Engineer: How does a binder grip a mostly helical surface where lysines and arginines surround a few hydrophobic side chains? That is the problem posed by this site on the osmotically inducible protein OsmC from the TACK group, and our binder is a nanobody.

Target sequence: MTKLHARAKLVENFRVDVDDQRAHAVALDWSLPDGMDMGPSALELCLMSFAGCYGSIFVLTAKKMRFPLKDLEVKVDAVKSEEAGTITEANVDILLDADAAKDRIQRAHKLTVKSCPVGVLFEKAGVKIRYNLRTVKE

Starting nanobody: QVQLQESGGGLVQAGGSLRLSCAASGSSLEDAIVGWYRQAPGKQREFVAISEEVGSDYAGSVKGRFTISRDNAKNTVYLQMNSLEPEDTAVYYCNVFVSFRDYWGQGTQVTVSA

Predicted structure:
């Protein structure tokens, strides 16, 4: 069992600094005109978490599969439904540069999706997720 | 919780063969990267072989002599070791990477005499 912690502290107006209680912090804010646009929104941080989760787990999976991974970029684009009040759809675009056969890359992707706890959280919440995996040599 | 039990180690003369087995329980190997590592006394654990279903890879020192295989129906990983050399003497560990975690067996001793 792993315990994880998060804390938010009001700075001013809508700006809130969040931390992991391990000395790592991110500033959150609202956009203009209501906020000062000094950091991502909470929903944007959620998408950043998803992109980071997929990315770091893909790196580990590639290491365990022992194929060279030269570069990786993960973009998450999501749709917030006014009716649902939250994210309902997400598109995950993965661009990678790797010296591996296409089926090994697809295998790493499959293992990453199964192991990505943030992606699993989105799935359990009913978010419809689409993955698009491309290599630089395509 | 994944548990691994190695077997098949022993004493063998140079040029001989051994087959190691690793029985897994608590998770299917279908979604796993499986492998073998070894550790000689006083040395760091080193990579021997991996299998991730669609492909496999080997340390240069064992390539062509060792073959990793798996039987997902029996939830078992194998290492066929041929043309054994005294330098292959080590404790051999089964490794299963699944659900973002590594699991290790207790190890089985392989001793290759000259």
């Amino acid at each position: 069992m792993t315990k994880l912690h998060a804390r938010a502290k009001l700075v001013e107006n809508f700006r809130v600094d969040v931390d992991d209680q391990r000395a790592h912090a991110v500033a959150l804010d609202w956009s203009l005109p209501d906020g000062m646009d000094m950091g991502p929104s909470a929903l944007e941080l959620c998408l950043m978490s998803f992109a980071g989760c997929y990315g770091s787990i893909f790196v580990l999976t590639a290491k365990k599969m022992r194929f060279p991974l030269k570069d990786l970029e993960v973009k998450v684009d999501a749709v917030k439904s006014e009716e649902a009040g939250t994210i309902t759809e997400a598109n995950v675009d993965i661009l990678l540069d790797a010296d591996a056969a296409k089926d090994r890359i697809q295998r790493a992707h499959k293992l990453t999706v199964k192991s990505c706890p943030v992606g699993v959280l989105f799935e359990k919440a009913g978010v419809k997720i689409r993955y698009n995996l491309r290599t630089v040599k395509e | 919780q994944v548990q691994l039990q190695e077997s098949g180690g022993g004493l063998v003369q140079a040029g001989g063969s051994l087959r190691l087995s690793c029985a897994a329980s608590g998770s299917s190997l279908e979604d796993a990267i499986v492998g073998w590592y070894r550790q000689a006394p006083g040395k760091q654990r080193e990579f021997v072989a991996i299998s991730e279903e669609v492909g496999s890879d080997y340390a240069g020192s064992v390539k062509g002599r060792f073959t990793i295989s798996r039987d997902n129906a029996k939830n078992t990983v194998y290492l066929q070791m041929n043309s054994l050399e005294p330098e292959d003497t080590a404790v051999y560990y089964c490794n299963v990477f699944v659900s973002f975690r590594d699991y290790w067996g207790q190890g089985t001793q392989v001793t290759v005499s000259a």

Analyst: It has to cover the nonpolar surface while accommodating the positive charges. All structures and binding changes here are computed, and none is confirmed by measurement. Numbering is sequential along each chain, with no antibody scheme, and each variant is built on and compared with the running best.

Engineer: What does p.Asp102Thr do in the nanobody's CDR3?

Analyst: It is predicted to be damaging. Asp102 forms a salt bridge with the target's Lys64, which neutral threonine cannot replace. The variant has no reliable docked structure, so blaming the lost charge is an inference.

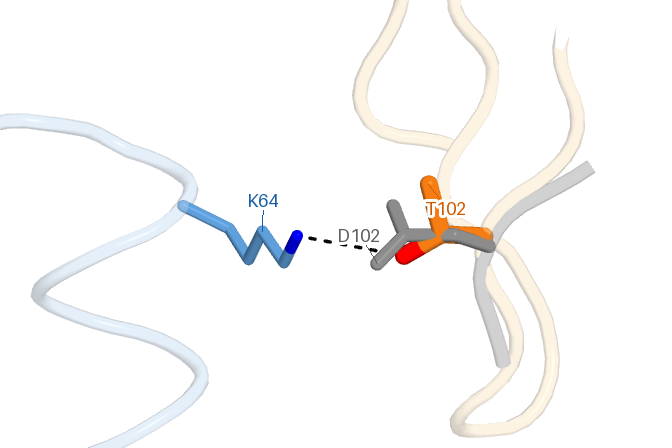
The p.Asp102Thr mutation beside Lys64, with the old side chain gray, the new one orange and target residues blue. Only one of the repeated predictions is pictured each time, with dashes for its possible hydrogen bonds; the description keeps to bonds found in a majority of the models.

Engineer: And p.Glu30Asp in CDR1?

Analyst: Predicted affinity is essentially unchanged, so Glu30 stays. Either residue makes a backbone hydrogen bond to the target's Arg107, which probably explains why side-chain length matters little.

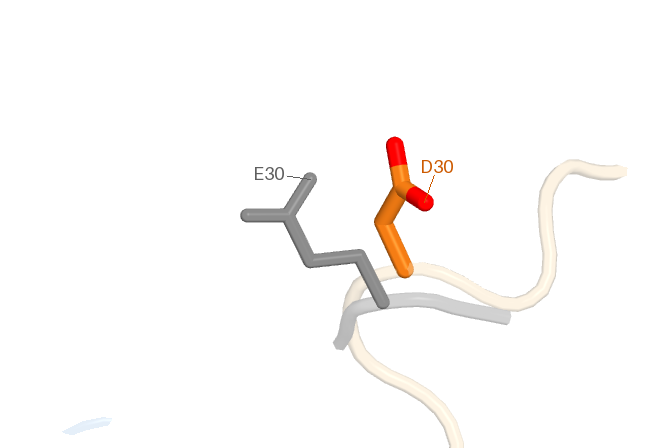
The p.Glu30Asp mutation, with no target residue near enough to be drawn.

Engineer: What about the same shortening in CDR2, p.Glu52Asp?

Analyst: It ranks higher and becomes the running best. Glu52 rests against the target's Met65 and pairs with Arg104. Aspartate preserves both interactions, and adds packing and a backbone hydrogen bond with Arg107. The shorter acid may let the loop settle closer to that helix.

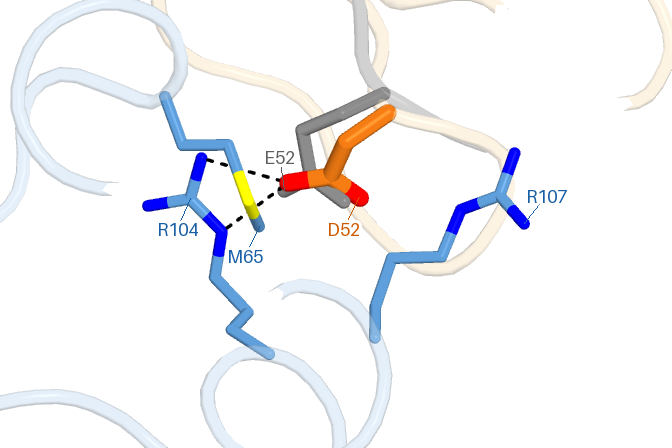
The p.Glu52Asp mutation with the target's Met65, Arg104 and Arg107.

Engineer: How does p.Asp52Ser fare?

Analyst: The predicted effect is negative. Serine is small and polar but lacks the charge to pair with Arg104, a plausible cause, although its binding mode is uncertain.

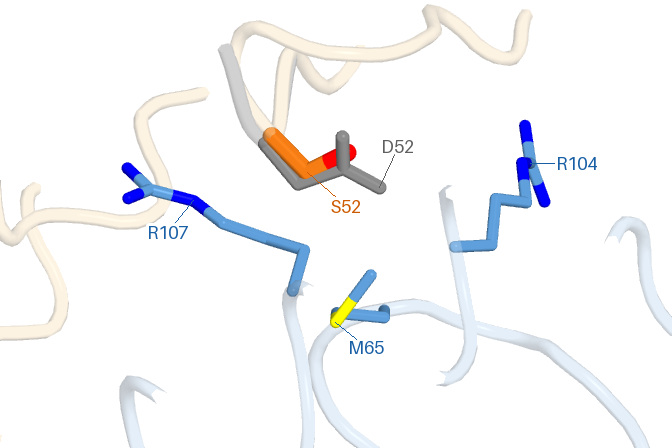
The p.Asp52Ser mutation with the target's Met65, Arg104 and Arg107.

Engineer: Suppose p.Ile33Thr in CDR1 comes with p.Val54Ile in CDR2?

Analyst: That variant ranks far lower. Ile33 nestles among the target's Lys64, Met65 and Leu111, while Val54 lies against Arg104 and Arg107. Threonine could weaken the hydrophobic contact, or isoleucine could crowd the arginines. No dependable arrangement emerges, and the effects cannot be separated.

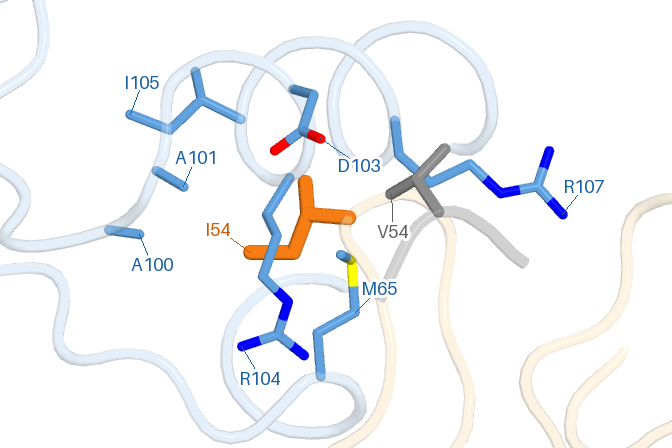
The p.Val54Ile mutation, with the variant overlaid on the earlier design's pose, near target residues including Asp103, Arg104 and Arg107.

Engineer: What happens with p.Ile50Leu in CDR2?

Analyst: It is predicted to be tolerated, with no clear gain, so Ile50 remains. Both isomers contact the target's Met65 and Arg66, suggesting that either branching pattern fits.

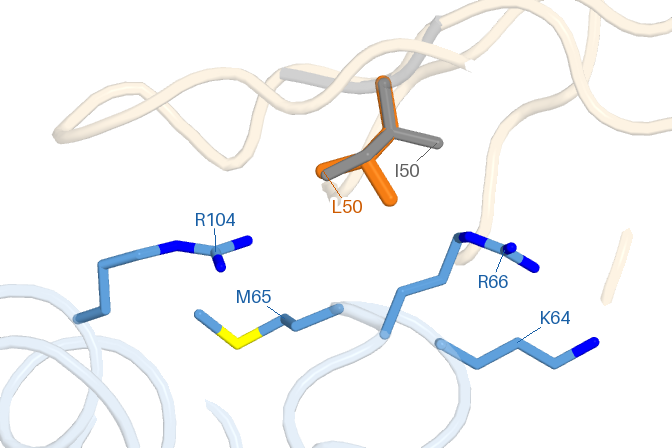
The p.Ile50Leu mutation with the target's Lys64, Met65, Arg66 and Arg104.

Engineer: And p.Ala32Asp in CDR1 together with p.Glu53Arg in CDR2?

Analyst: They are predicted to diminish binding sharply. Ala32 only grazes the target's Arg107, whereas Glu53 lies against it in a salt bridge. Arginine at 53 could repel it, and aspartate at 32 might fit poorly. The variant cannot be placed with confidence, and either mutation may be responsible.

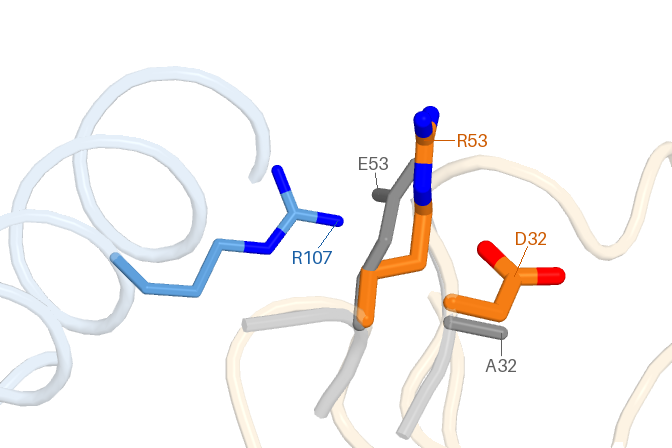
The p.Glu53Arg and p.Ala32Asp mutations with the target's Arg107.

Engineer: What of p.Ile50Trp with p.Asp102Glu?

Analyst: Predicted affinity is much lower, and the docking is unresolved. Tryptophan may be too bulky for Ile50's place beside the target's Met65 and Arg66, or the longer acid may misalign the bridge to Lys64. Neither is tested alone.

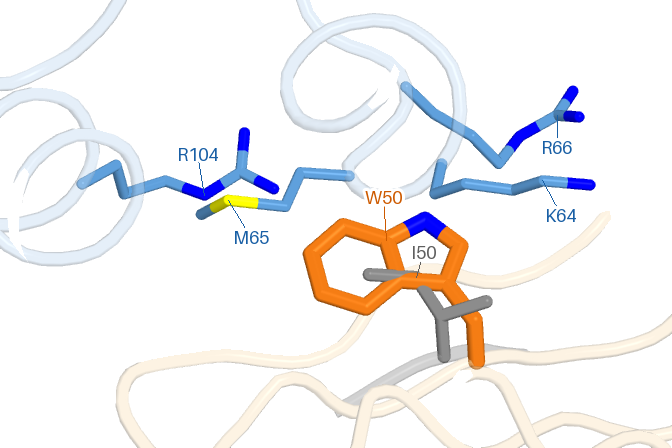
The p.Ile50Trp mutation with the target's Lys64, Met65, Arg66 and Arg104.

Engineer: How does p.Asp52Trp compare?

Analyst: It ranks lower. Tryptophan contacts the target's Met65, Arg104 and Arg107, but gives up aspartate's salt bridge and backbone hydrogen bond. The nanobody's Asp57 pairs with Arg104 instead, while Glu30 loses its bond to Arg107 and Val54 slips off Arg104. The rearrangement apparently fails to compensate.

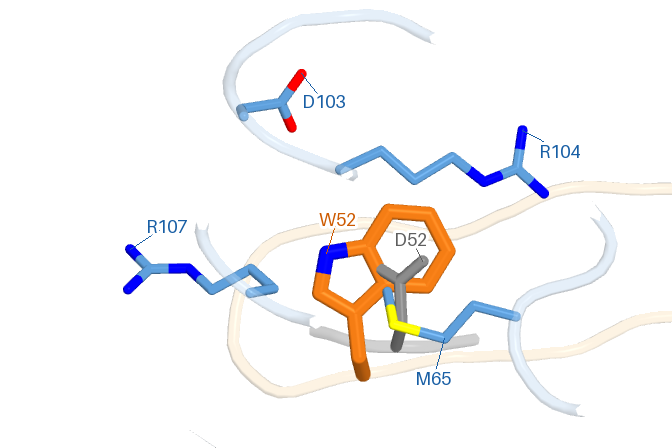
The p.Asp52Trp mutation with the target's Met65, Asp103, Arg104 and Arg107.

Engineer: And p.Ile33Phe?

Analyst: It is predicted to be severely damaging. Phenylalanine is still hydrophobic, so its rigid ring may simply not fit where isoleucine meets the target's Lys64, Met65 and Leu111. Without a trustworthy model of the complex, that remains tentative.

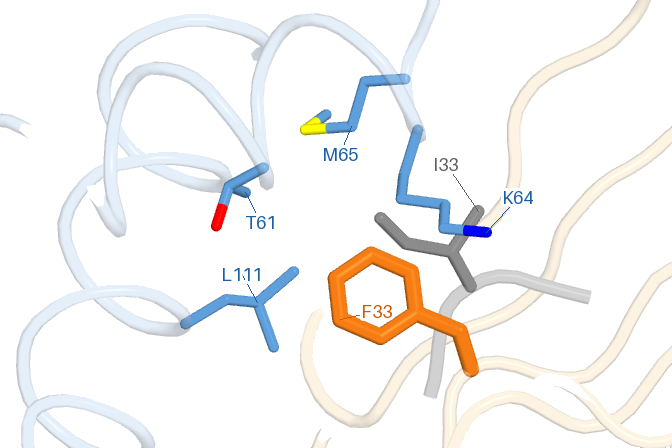
The p.Ile33Phe mutation with the target's Thr61, Lys64, Met65 and Leu111.

Engineer: What does p.Phe100Leu do in CDR3?

Analyst: It is predicted to boost binding greatly and joins the running best. Phe100 sits on the target's Ile57 and Leu60. Leucine keeps Ile57 but exchanges Leu60 for Ser115. A smaller, flexible side chain may seat better between the helices, though that exchange hardly explains so large a gain.

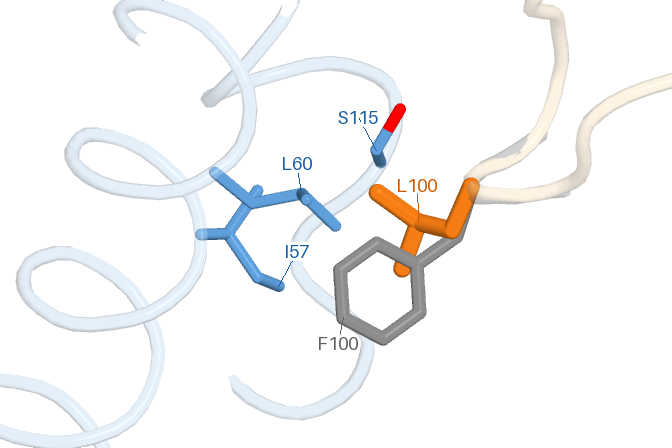
The p.Phe100Leu mutation with the target's Ile57, Leu60 and Ser115.

Engineer: And p.Asp52Ile?

Analyst: Predicted affinity is lower. Isoleucine touches the target's Met65 and Arg104, but the salt bridge and the Arg107 contacts disappear, despite a new backbone hydrogen bond from the nanobody's Ser56 to Arg104. Serine, tryptophan and isoleucine all trail aspartate, which points to a need for negative charge.

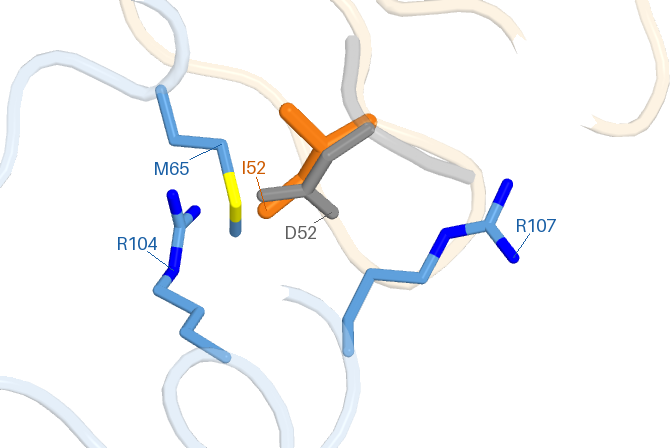
The p.Asp52Ile mutation with the target's Met65, Arg104 and Arg107.

Engineer: What about p.Phe97Ile in CDR3?

Analyst: The predicted effect is strongly negative. Phe97 spans the target's Leu60 and Lys64, while isoleucine reaches only Lys64. The nanobody's Leu100 shifts from Ile57 to Leu60 and Thr61, and its Asp31 gains a bridge to Arg107. The ring seems to provide coverage and help position the loop.

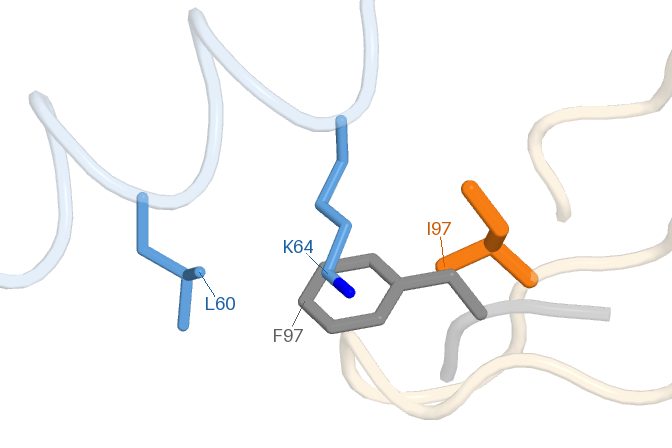
The p.Phe97Ile mutation with the target's Leu60 and Lys64.

Engineer: How do p.Ile33His and p.Ile50Met do together?

Analyst: They rank far lower, with no convincing bound structure. Both original isoleucines lean on the target's Met65. A polar ring at 33 or a flexible chain at 50 could disturb that packing, but the pair does not reveal which.

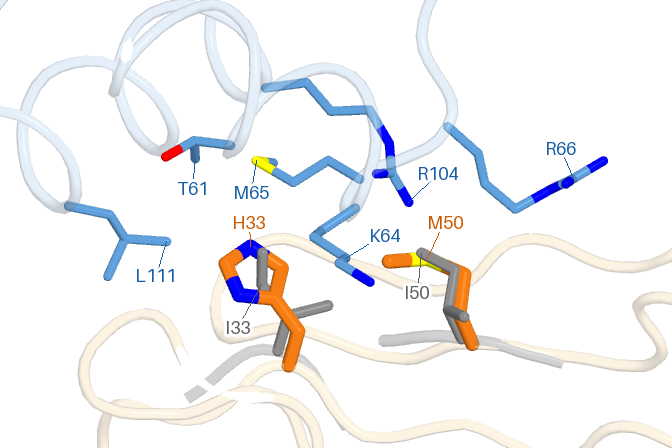
The p.Ile33His and p.Ile50Met mutations among target residues including Lys64, Met65, Arg66 and Leu111.

Engineer: And p.Asp57Val in CDR2?

Analyst: It is predicted to be advantageous and is carried forward. Asp57 merely brushes the target's Arg66, and valine lightly touches Met65, Arg66 and Arg104. Such faint contacts explain little, though removing a charge with no firm partner may help.

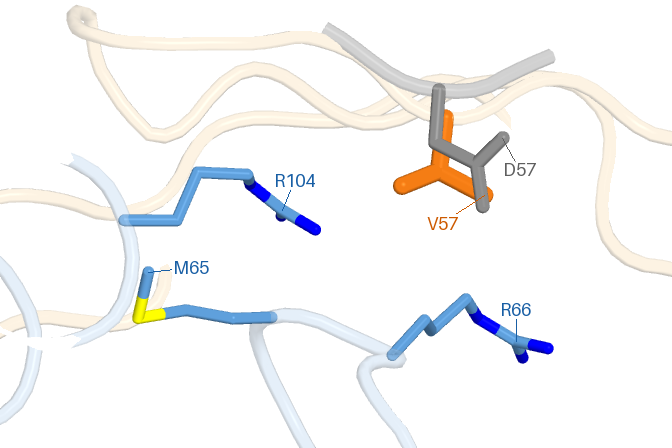
The p.Asp57Val mutation with the target's Met65, Arg66 and Arg104.

Engineer: What about p.Glu53Gly with p.Gly55Ala, both in CDR2?

Analyst: The variant ranks higher, and both enter the running best. Glycine at 53 surrenders the salt bridge to the target's Arg107, while alanine at 55 turns a glancing contact with Arg104 into real packing. The added methyl or altered loop flexibility could help, but neither mutation is isolated. The bridge appears dispensable in this combination.

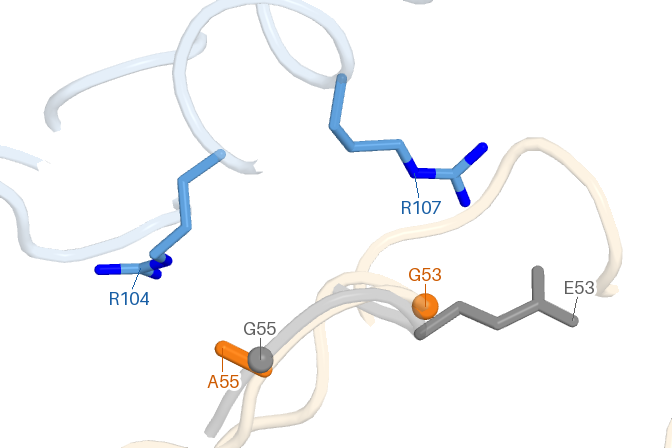
The p.Glu53Gly and p.Gly55Ala mutations with the target's Arg104 and Arg107.

Engineer: And p.Glu30Val with p.Ile33Glu?

Analyst: Predicted affinity is far lower. Val30 retains the backbone hydrogen bond to the target's Arg107, but Glu33 keeps only Met65, losing Lys64 and Leu111. The nanobody's Asp31 picks up a bridge to Arg107. A charge in the hydrophobic patch is the likelier cause, though the valine may contribute.

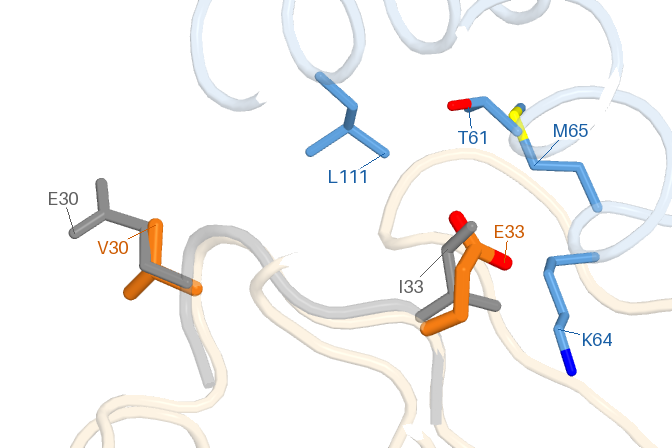
The p.Ile33Glu and p.Glu30Val mutations with the target's Thr61, Lys64, Met65 and Leu111.

Engineer: Which design is best overall?

Analyst: The one carrying p.Glu52Asp, p.Glu53Gly, p.Gly55Ala, p.Asp57Val and p.Phe100Leu. It ranks far higher than the start, and its interface is predicted with confidence.

Final nanobody: QVQLQESGGGLVQAGGSLRLSCAASGSSLEDAIVGWYRQAPGKQREFVAISDGVASVYAGSVKGRFTISRDNAKNTVYLQMNSLEPEDTAVYYCNVFVSLRDYWGQGTQVTVSA

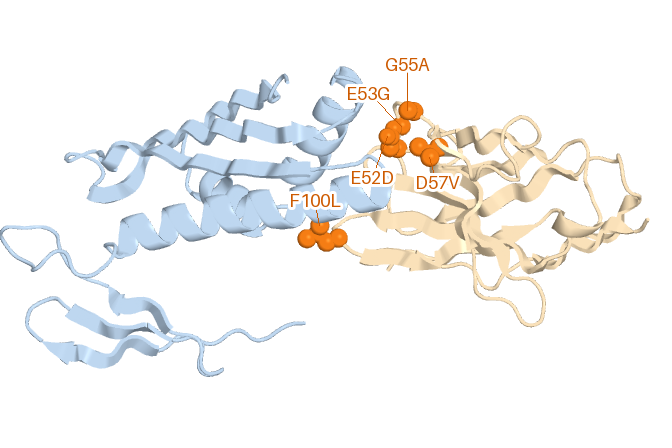
The whole final complex, with the target pale blue, the binder pale orange and side chains that differ from the start as orange spheres.

Engineer: So what does this target want from a binder?

Analyst: The predictions favor closely fitted hydrophobic side chains: isoleucine at 33 against the target's Met65 and Leu111, isoleucine or leucine at 50 beside Met65, phenylalanine at 97 across Leu60 and Lys64, and leucine at 100 by Ile57 and Ser115.

They also favor well-placed acids, with the binder's Asp52 facing the target's Arg104 and its Asp102 facing Lys64. The binder's Asp31 pairs with Lys114 and its Val54 packs along the arginines, though neither is tested alone. Valine suits position 57, and glycine at 53 with alanine at 55 is favored as a pair.

They argue against neutral residues at 52, threonine at 102, and trading the ring at 97 for isoleucine. Replacing Ile33 looks risky, since every such variant ranks far lower, although only phenylalanine is tested alone. Even on this positive surface, an acid seems most useful where it has a well-positioned partner.